A surface that mixes greasy and charged side chains poses a double problem: a binder must cover the nonpolar part without stranding a charge away from water. The site on this bacterial CRISPR-associated protein is such a surface, with isoleucines and a tyrosine on its strands and lysine and aspartate close by. The binder is an antibody Fv.

Target sequence: MTTWFISRHPGAIEWIKKQNIHIDRFVQHLDVDLIQKDDIVIGTLPVHMAAEVCEKGAKFYFLSINMNFEQRGKELTVEDLIAQGCRIVPYYVEQL

Starting design: VH: EVQLVESGGGLVQPGGSLRLSCAASGYTLSSYDIHWVRQAPGKGLEWVGYNDVLLNITNYNEKFKGRFTISSDKSKNTAYLQMNSLRAEDTAVYYCSRFNYRIGMDYWGQGTLVTVSS VL: DIQMTQSPSSLSASVGDRVTITCRASQAIAKALAWYQQKPGKAPKLLIYSATNLQTGVPSRFSGSGSGTDFTLTISSLQPEDFATYYCQERLKYPFTFGQGTKVEIK

Predicted complex (target, then binder):
């Protein structure tokens, strides 16, 4: 069982490290072929990739980041993420 | 190889408290949610609530008026159901179950009997 | 809350019979429905998930159908080990709810 965190945002990486959650692998882009049954996948994925993660029997948590207009286009800090309401929400995604 | 074993059931007087344990083996507890389901003698199944073990978030059937608390201890690979202010109607077999978001409740423990009686 | 209504509450059947159990949801739940088998003194066992998918290790004589509000569990040729109580369960939203159960008895 491997816990994956997928993000290109350095602030998000620092934020998740403060959430008392053990992460095995930090990656900017997920290679879905590496995902196995019982894995945990945390991050932002295209919907078709999230569906493939779920199909493999992994648990998917969507990383939700809210940004105000003034922060668009700049690097996020841990303080920015806390102020804007960064959160992790489980989803099951399935292609019809 | 996946097993869930409930324990901690028994006889308790009305108003009493009891803590049930659900020991998981054959998988890492944080990879799945834990659900609690109860069954009164001769009756159907009733959902009690769940714990997202990774996030330590819970959701309860409101029927229990905050009398029940679900928790987990990742280091012991064990989930818990704390029951307070017990009533005769809480007499049931209590099951824990692993929840797979794709499949559902795919593994269940054997259940533990709680009897609330004077 | 979503209410799940099973029919019938009990039935008597012989080995070899085709058995059909229905489950109705009080609102549309797409295919977010599971079927469980429970024998006396045992925990429930998952048979069917997502309304139609057979769980690993479950005999092919079991099948599920339906979507939306109306669902059916079928046992194509009843075997001695199939005498049990069957429950449907929705998993669309919390609280998860079960049907009242259908007891399948030997005739």
């Amino acid at each position: 069982m491997t816990t994956w965190f997928i993000s290109r945002h350095p602030g998000a990486i620092e934020w998740i490290k403060k959430q008392n959650i053990h992460i095995d692998r930090f990656v900017q882009h997920l290679d879905v072929d590496l995902i196995q049954k019982d894995d945990i996948v945390i991050g932002t994925l295209p919907v078709h990739m999230a569906a493939e993660v779920c199909e493999k029997g992994a648990k998917f948590y969507f990383l939700s980041i809210n940004m105000n207009f003034e922060q668009r286009g700049k690097e996020l800090t841990v303080e920015d993420l806390i102020a804007q309401g960064c959160r992790i929400v489980p989803y099951y995604v399935e292609q019809l | 190889e996946v097993q869930l074993v409930e324990s901690g059931g028994g006889l308790v007087q009305p108003g009493g408290s009891l803590r049930l344990s659900c020991a998981a083996s054959g998988y890492t507890l944080s990879s799945y949610d834990i659900h609690w389901v109860r069954q009164a003698p001769g009756k159907g199944l009733e959902w009690v609530g769940y714990n997202d073990v990774l996030l330590n978030i819970t959701n309860y059937n409101e029927k229990f008026k905050g009398r029940f608390t679900i928790s987990s201890d990742k280091s012991k690979n064990t989930a818990y159901l704390q029951m307070n202010s017990l009533r005769a109607e809480d007499t049931a077999v209590y099951y824990c179950s692993r929840f797979n978001y794709r499949i559902g409740m795919d593994y269940w423990g054997q259940g533990t009997l709680v009897t609330v009686s004077s | 809350d979503i209410q799940m209504t099973q029919s019938p509450s009990s039935l008597s059947a012989s080995v070899g019979d085709r058995v059909t159990i229905t489950c109705r949801a009080s609102q549309a739940i797409a295919k977010a429905l599971a079927w469980y088998q429970q024998k006396p003194g045992k925990a429930p066992k998952l048979l069917i998930y997502s309304a139609t998918n057979l769980q690993t290790g479950v005999p092919s004589r079991f099948s599920g159908s339906g979507s939306g509000t109306d669902f059916t569990l079928t046992i194509s040729s009843l075997q001695p080990e199939d005498f049990a109580t069957y429950y449907c369960q929705e998993r669309l939203k919390y609280p998860f709810t079960f049907g009242q159960g259908t007891k399948v008895e030997i005739k």

Every structure here is a model, and every verdict on binding comes from a calculation rather than an experiment. Numbering runs sequentially along each chain, with no antibody scheme, and binder residues are marked VH or VL. Each trial makes one or more swaps in the incumbent, the best design so far.

At the start, VH CDR-H1 meets target M1 and D38, CDR-H2 covers target I21, I40, Y61 and I88, and CDR-H3 reaches target P90 and Y92. VH D33 and D52 both form salt bridges with target K59.

## Trial 1: VH 31, 33 and 54

With VH S31R + D33W + L54F, predicted affinity falls steeply. No reliable pose emerges, so only the old contacts can guide us. VH S31 hydrogen-bonds to the backbone of target D38, VH L54 rests on target I21, I40 and Y61, and VH D33 pairs with target K59. Tryptophan replaces that small anion with a bulky neutral ring, making it a plausible suspect.

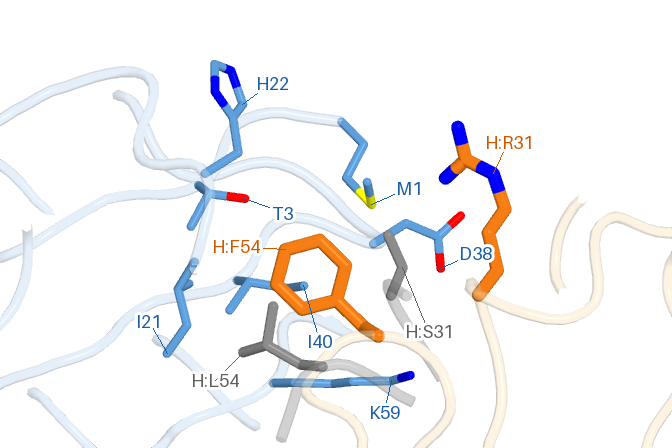
VH S31R + L54F near target M1, I21, D38 and I40, with old side chains gray, new ones orange and target residues blue. Each close-up shows one of several predicted models, with close polar atoms joined by dashes; the text follows the consensus of the predictions, so the two can differ.

## Trial 2: VH 31 and 54

VH S31R + L54F is favored by the calculation and becomes the incumbent. VH R31 keeps the bond to the target D38 backbone, adds hydrogen bonds to target T3 and the T2 backbone, and packs against target M1 and I40. VH F54 extends leucine's coverage to target T3 and I42. Both larger side chains appear to reach unused surface, though their contributions cannot be separated. Trial 1 differs only by VH D33W, which therefore accounts for its collapse.

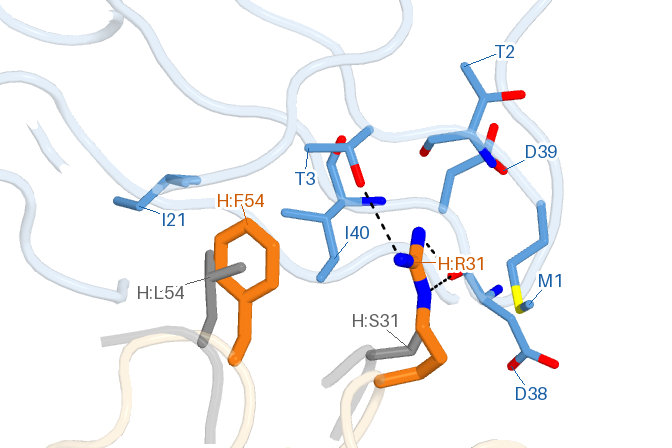
VH S31R + L54F beside target M1, T2, T3, I21, D38 and I40.

## Trial 3: VH 31, 32 and 105

The calculation disfavors VH R31S + Y32L + M105F. Serine retains only a contact with target D38, and leucine loses the hydrogen bond and packing that VH Y32 has with that residue. VH 105 stays off the target either way. The pose shifts, breaking the bridge from VH D52 to target K59 and forming one from VL R91 to target E94. A weakened CDR-H1 probably lets the binder slide.

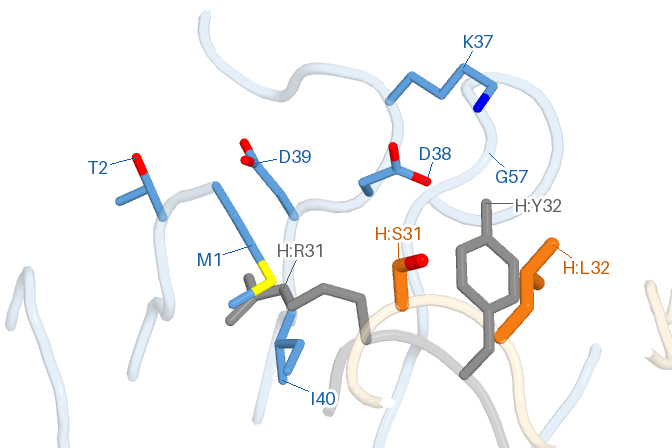
VH R31S + Y32L near target M1, T2, K37, D38 and I40.

## Trial 4: VH 52 and 102

VH D52M + R102I sends predicted affinity far down, and the model cannot place the binder with confidence. In the incumbent, VH D52 pairs with target K59 and hydrogen-bonds to target Y61, roles that methionine cannot take over. VH R102, which lies against target Y92, changes too, so the blame is uncertain.

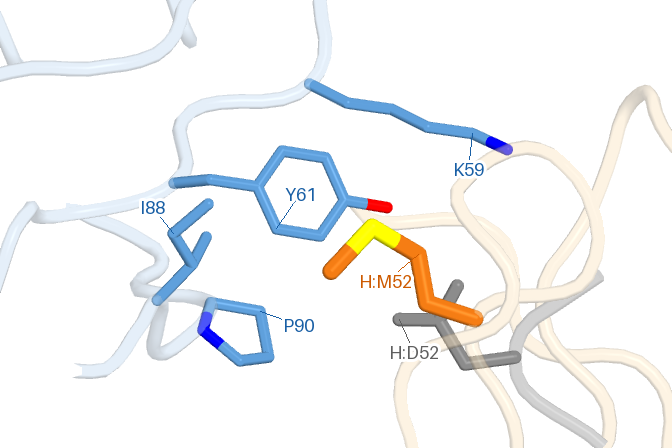
VH D52M beside target K59, Y61, I88 and P90.

## Trial 5: VH 54 and 102

VH F54Q + R102N is strongly disfavored by the calculation, with no trustworthy pose. Glutamine brings a polar amide to the isoleucine-rich patch under VH F54, while asparagine offers less length to lay against target Y92. Either loss of packing could be responsible.

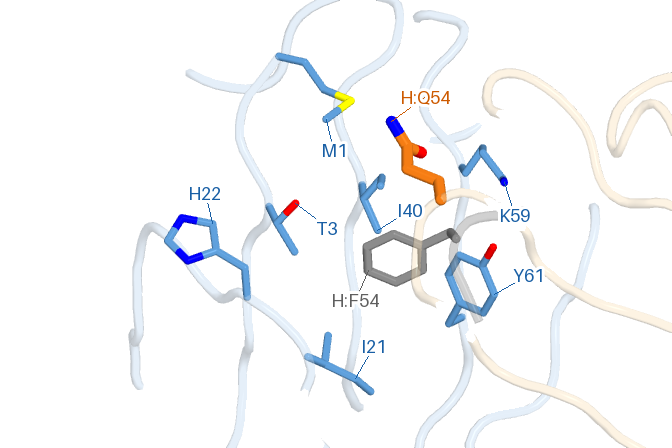
VH F54Q near target T3, I21, I40 and Y61.

## Trial 6: VH 31 and 54

For VH R31H + F54K, predicted affinity drops sharply, and the pose is unresolved. Histidine is probably too short to reproduce arginine's bonds to target T2, T3 and D38. Lysine would bring a charge onto target I21, I40 and I42, where shedding its water should be costly.

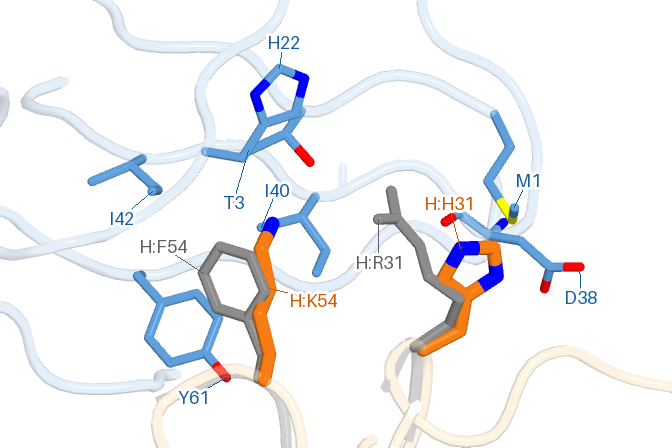
VH R31H + F54K, laid onto the incumbent's pose, near target M1, T3, D38, I40, I42 and Y61.

## Trial 7: VH 31 and 54

VH R31Y + F54L brings a large fall in predicted affinity, and no dependable pose is found. Leucine at VH 54 is compatible with the starting pose, which casts suspicion on the tyrosine, a rigid ring in place of a flexible hydrogen-bond donor. Leucine's smaller footprint may add to the loss.

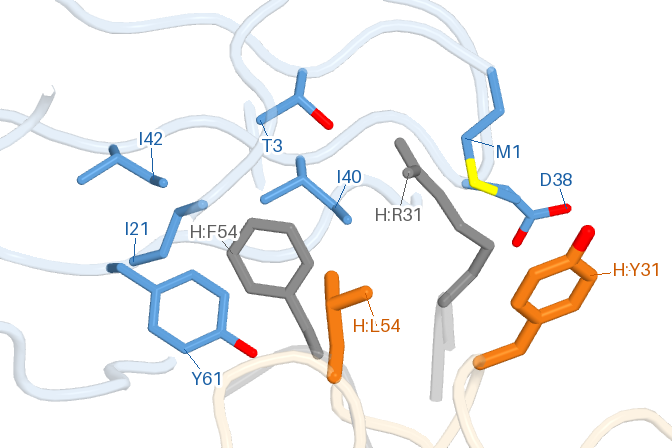
VH R31Y + F54L beside target M1, T3, D38, I40, I42 and Y61.

## Trial 8: VH 55

VH L55I leaves predicted affinity essentially unchanged, and the incumbent stays. Isoleucine sits on target Y61 and I88 just as leucine does, although VH T28 loses touch with target M1. This patch seems indifferent to where a side chain of this size branches.

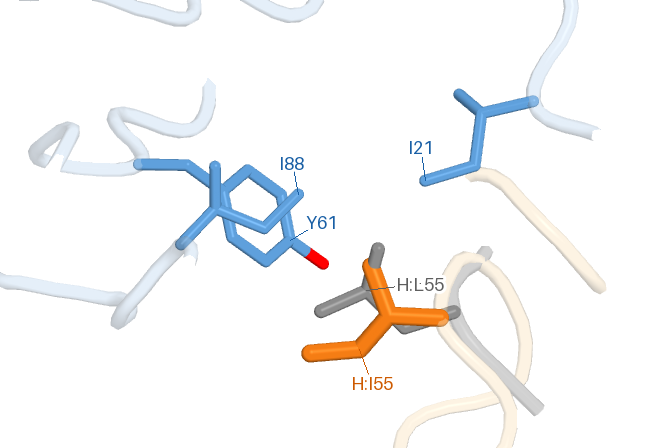
VH L55I near target I21, Y61 and I88.

## Trial 9: VH 32 and 102

The calculation heavily disfavors VH Y32F + R102P and gives no convincing pose. Phenylalanine lacks the hydroxyl that VH Y32 can offer target D38. Proline removes the long side chain lying on target Y92 and constrains the CDR-H3 backbone. Either could unsettle the interface.

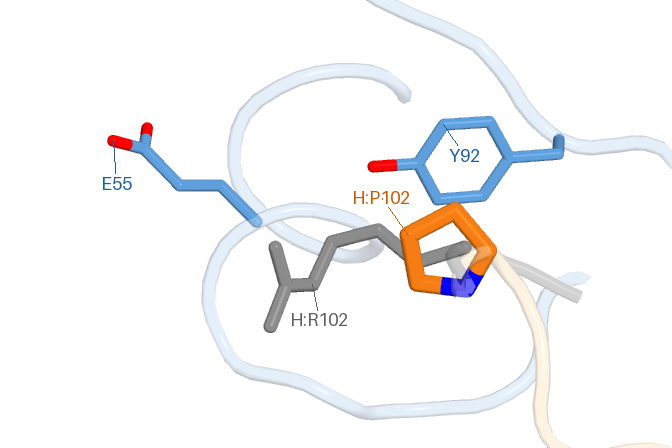
VH R102P near target E55 and Y92.

## Trial 10: VL 91

With VL R91Y, predicted affinity rises, and the swap is carried forward. Neither residue makes steady contact with the target from this CDR-L3 position. Elsewhere, VH Y32 gains a hydrogen bond to target K37, and VH R102 gains one to the target E55 backbone. Against that, VH R98 comes close to the like charge of target K37, VH T28 leaves target M1, and VH Y101 leaves target K59. The benefit may come from resettling the VH loops, but these mixed changes do not establish it.

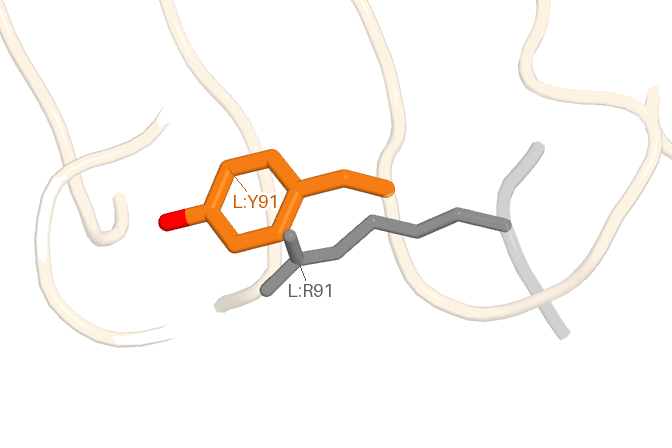
VL R91Y, with no target residue close enough to be drawn.

## Trial 11: VH 55 and 100, VL 30

VH L55I + N100S + VL A30V is favored by the calculation, and all three swaps enter the incumbent. VH I55 now reaches target P90 as well as Y61 and I88. VH S100 gives up asparagine's grazing contact with target G57, and VL 30 remains off the target. VH T28 returns to target M1, while VH R102 stops packing on target E55. Since VH L55I alone is neutral in trial 8, the gain may depend on its companions or on the newer background.

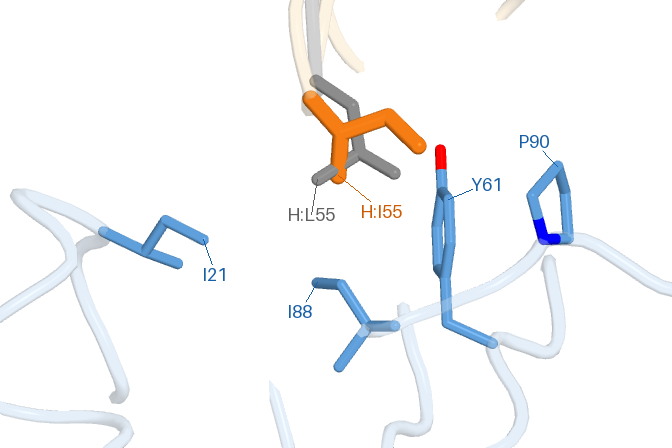
VH L55I beside target I21, Y61, I88 and P90.

## Trial 12: VH 30 and 52

Predicted affinity plunges with VH S30M + D52Y, and the binder has no well-defined placement. VH S30 only brushes target I40, whereas VH D52 engages both target K59 and Y61. Losing that carboxylate is the likelier cause, in line with trial 4, though methionine could also crowd the interface.

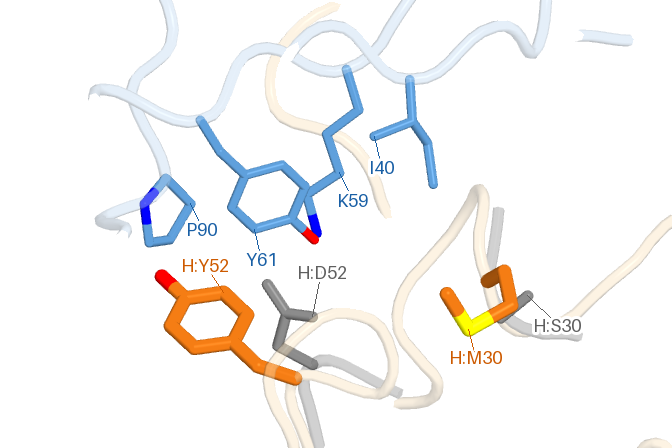
VH S30M + D52Y, laid onto the incumbent's pose, near target I40, K59, Y61 and P90.

## Trial 13: VH 31

VH R31Y on its own is strongly disfavored by the calculation. The ring packs on target M1 and D38 but makes none of arginine's hydrogen bonds and misses target I40. The neighbors suffer too: VH T28 leaves target M1, and VH Y32 loses its bond to target K37 and its packing on D38. Bulk alone apparently cannot replace arginine's polar reach.

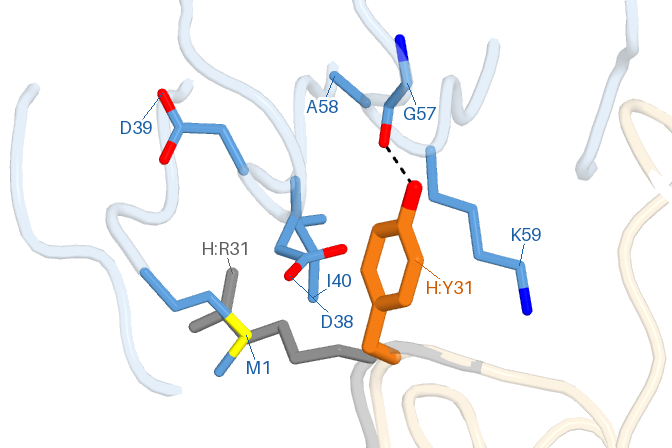
VH R31Y beside target M1, D38, D39 and I40.

## Trial 14: VH 32 and 54

VH Y32W + F54Y lowers predicted affinity by a wide margin. Tryptophan only skims target K37 and D38, losing tyrosine's hydrogen bonds to both. VH Y54 keeps most of phenylalanine's packing and bonds to the target H22 backbone, but loses target T3. Neither that new bond nor the separation of VH R98 from target K37 compensates. The damage looks greater at VH 32, although the swaps are not tested apart.

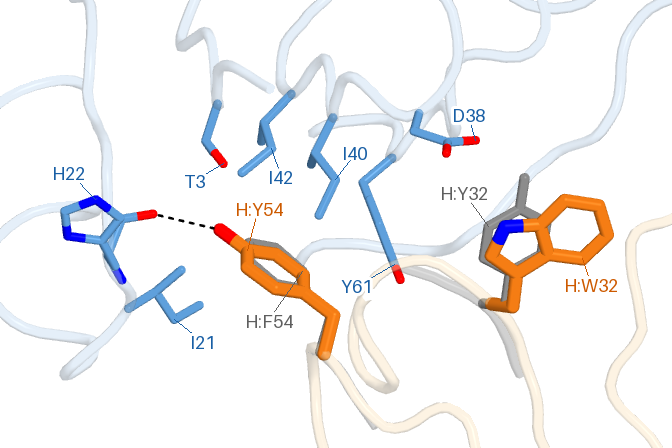
VH Y32W + F54Y near target T3, I21, H22, D38, I40 and Y61.

## Trial 15: VH 31

Under VH R31N, predicted affinity falls a long way. Like the original serine, asparagine bonds to the target D38 backbone but does not reach target M1, T2, T3 or I40. VH Y32 loses its bond to target K37, and VH R102 loses its bond to the target E55 backbone while approaching the like charge of K37. Polarity without length seems insufficient at VH 31.

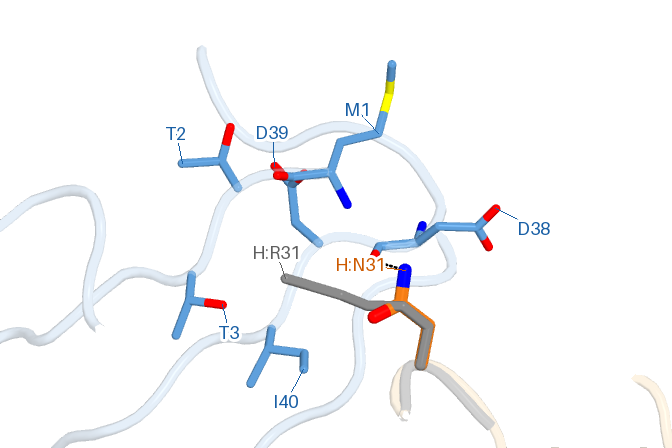
VH R31N beside target M1, T2, T3, D38 and I40.

## Trial 16: VH 55

The calculation comes down hard against VH I55W, and no credible pose remains. Leucine and isoleucine both fit against target Y61 and I88, so the much larger indole probably lacks room. A hydrophobic patch can still impose a size limit.

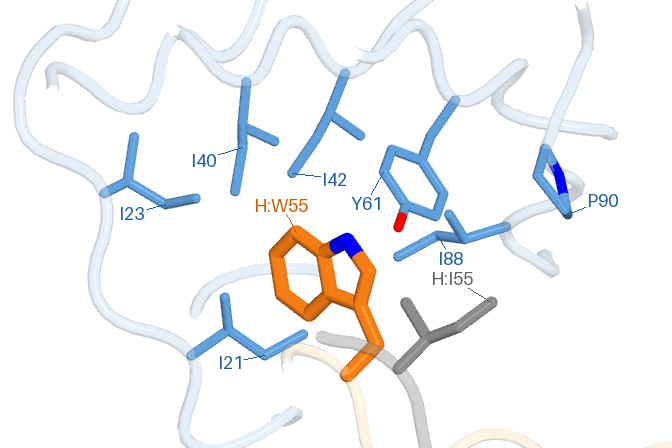
VH I55W near target I21, I42, Y61, I88 and P90.

## Trial 17: VH 31, 52 and 54

VH R31K + D52L + F54L produces a steep decline in predicted affinity and an uncertain pose. Lysine keeps the charge but lacks arginine's branched array of donors. Leucine at VH 52 cannot pair with target K59, and at VH 54 it offers less surface than phenylalanine. No single swap can be blamed.

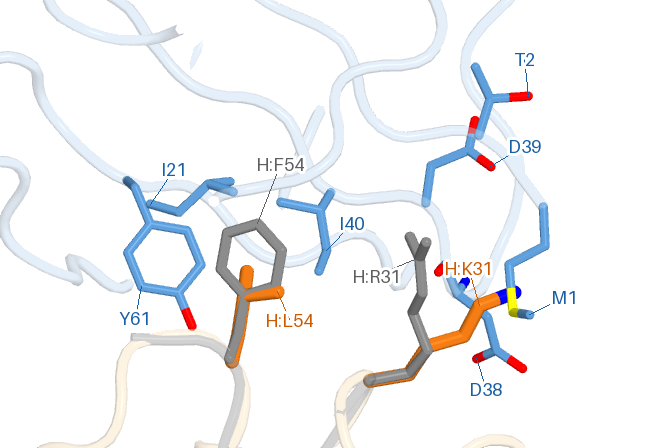
VH R31K + F54L, laid onto the incumbent's pose, near target M1, T2, I21, D38, I40 and Y61.

## What the predictions favor

The best design overall comes from trial 11 and carries VH S31R + L54F + L55I + N100S with VL A30V + R91Y. Its modelled interface is confident, and its predicted affinity is far above that of the start.

Final design: VH: EVQLVESGGGLVQPGGSLRLSCAASGYTLSRYDIHWVRQAPGKGLEWVGYNDVFINITNYNEKFKGRFTISSDKSKNTAYLQMNSLRAEDTAVYYCSRFSYRIGMDYWGQGTLVTVSS VL: DIQMTQSPSSLSASVGDRVTITCRASQAIVKALAWYQQKPGKAPKLLIYSATNLQTGVPSRFSGSGSGTDFTLTISSLQPEDFATYYCQEYLKYPFTFGQGTKVEIK

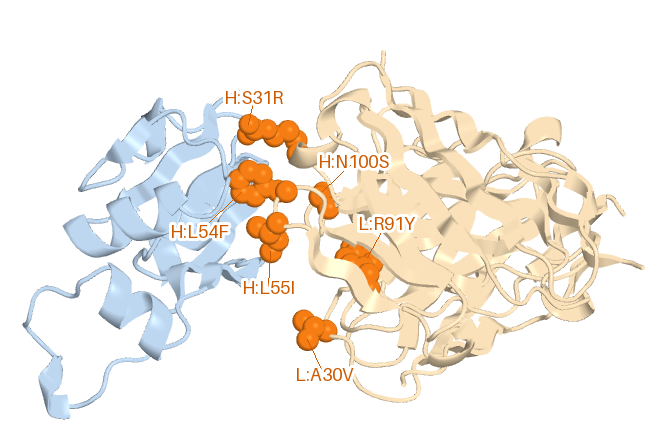
The whole final complex, with the target pale blue, the binder pale orange and side chains that differ from the start as orange spheres.

In CDR-H1, the predictions favor a long hydrogen-bond donor at VH 31, where arginine spans target M1, T2, T3, D38 and I40. Tyrosine and asparagine each fall far short there. Tyrosine suits VH 32, facing target K37 and D38, although its replacements are only tested alongside other swaps.

Around target K59, they favor keeping the aspartates at VH 33 and 52. Tryptophan at VH 33 is strongly disfavored, as is every combination that removes VH D52.

Over the hydrophobic patch, they favor phenylalanine at VH 54, on target I21, I40, I42 and Y61, though its share is never isolated. VH 55 calls for a medium aliphatic side chain on target Y61 and I88. VH Y101 and R102 cover target Y92, and tyrosine at VL 91 appears to help indirectly.

On this evidence, avoid short side chains or rings at VH 31, loss of the acids beside target K59, polar or charged groups at VH 54, and excess bulk at VH 55.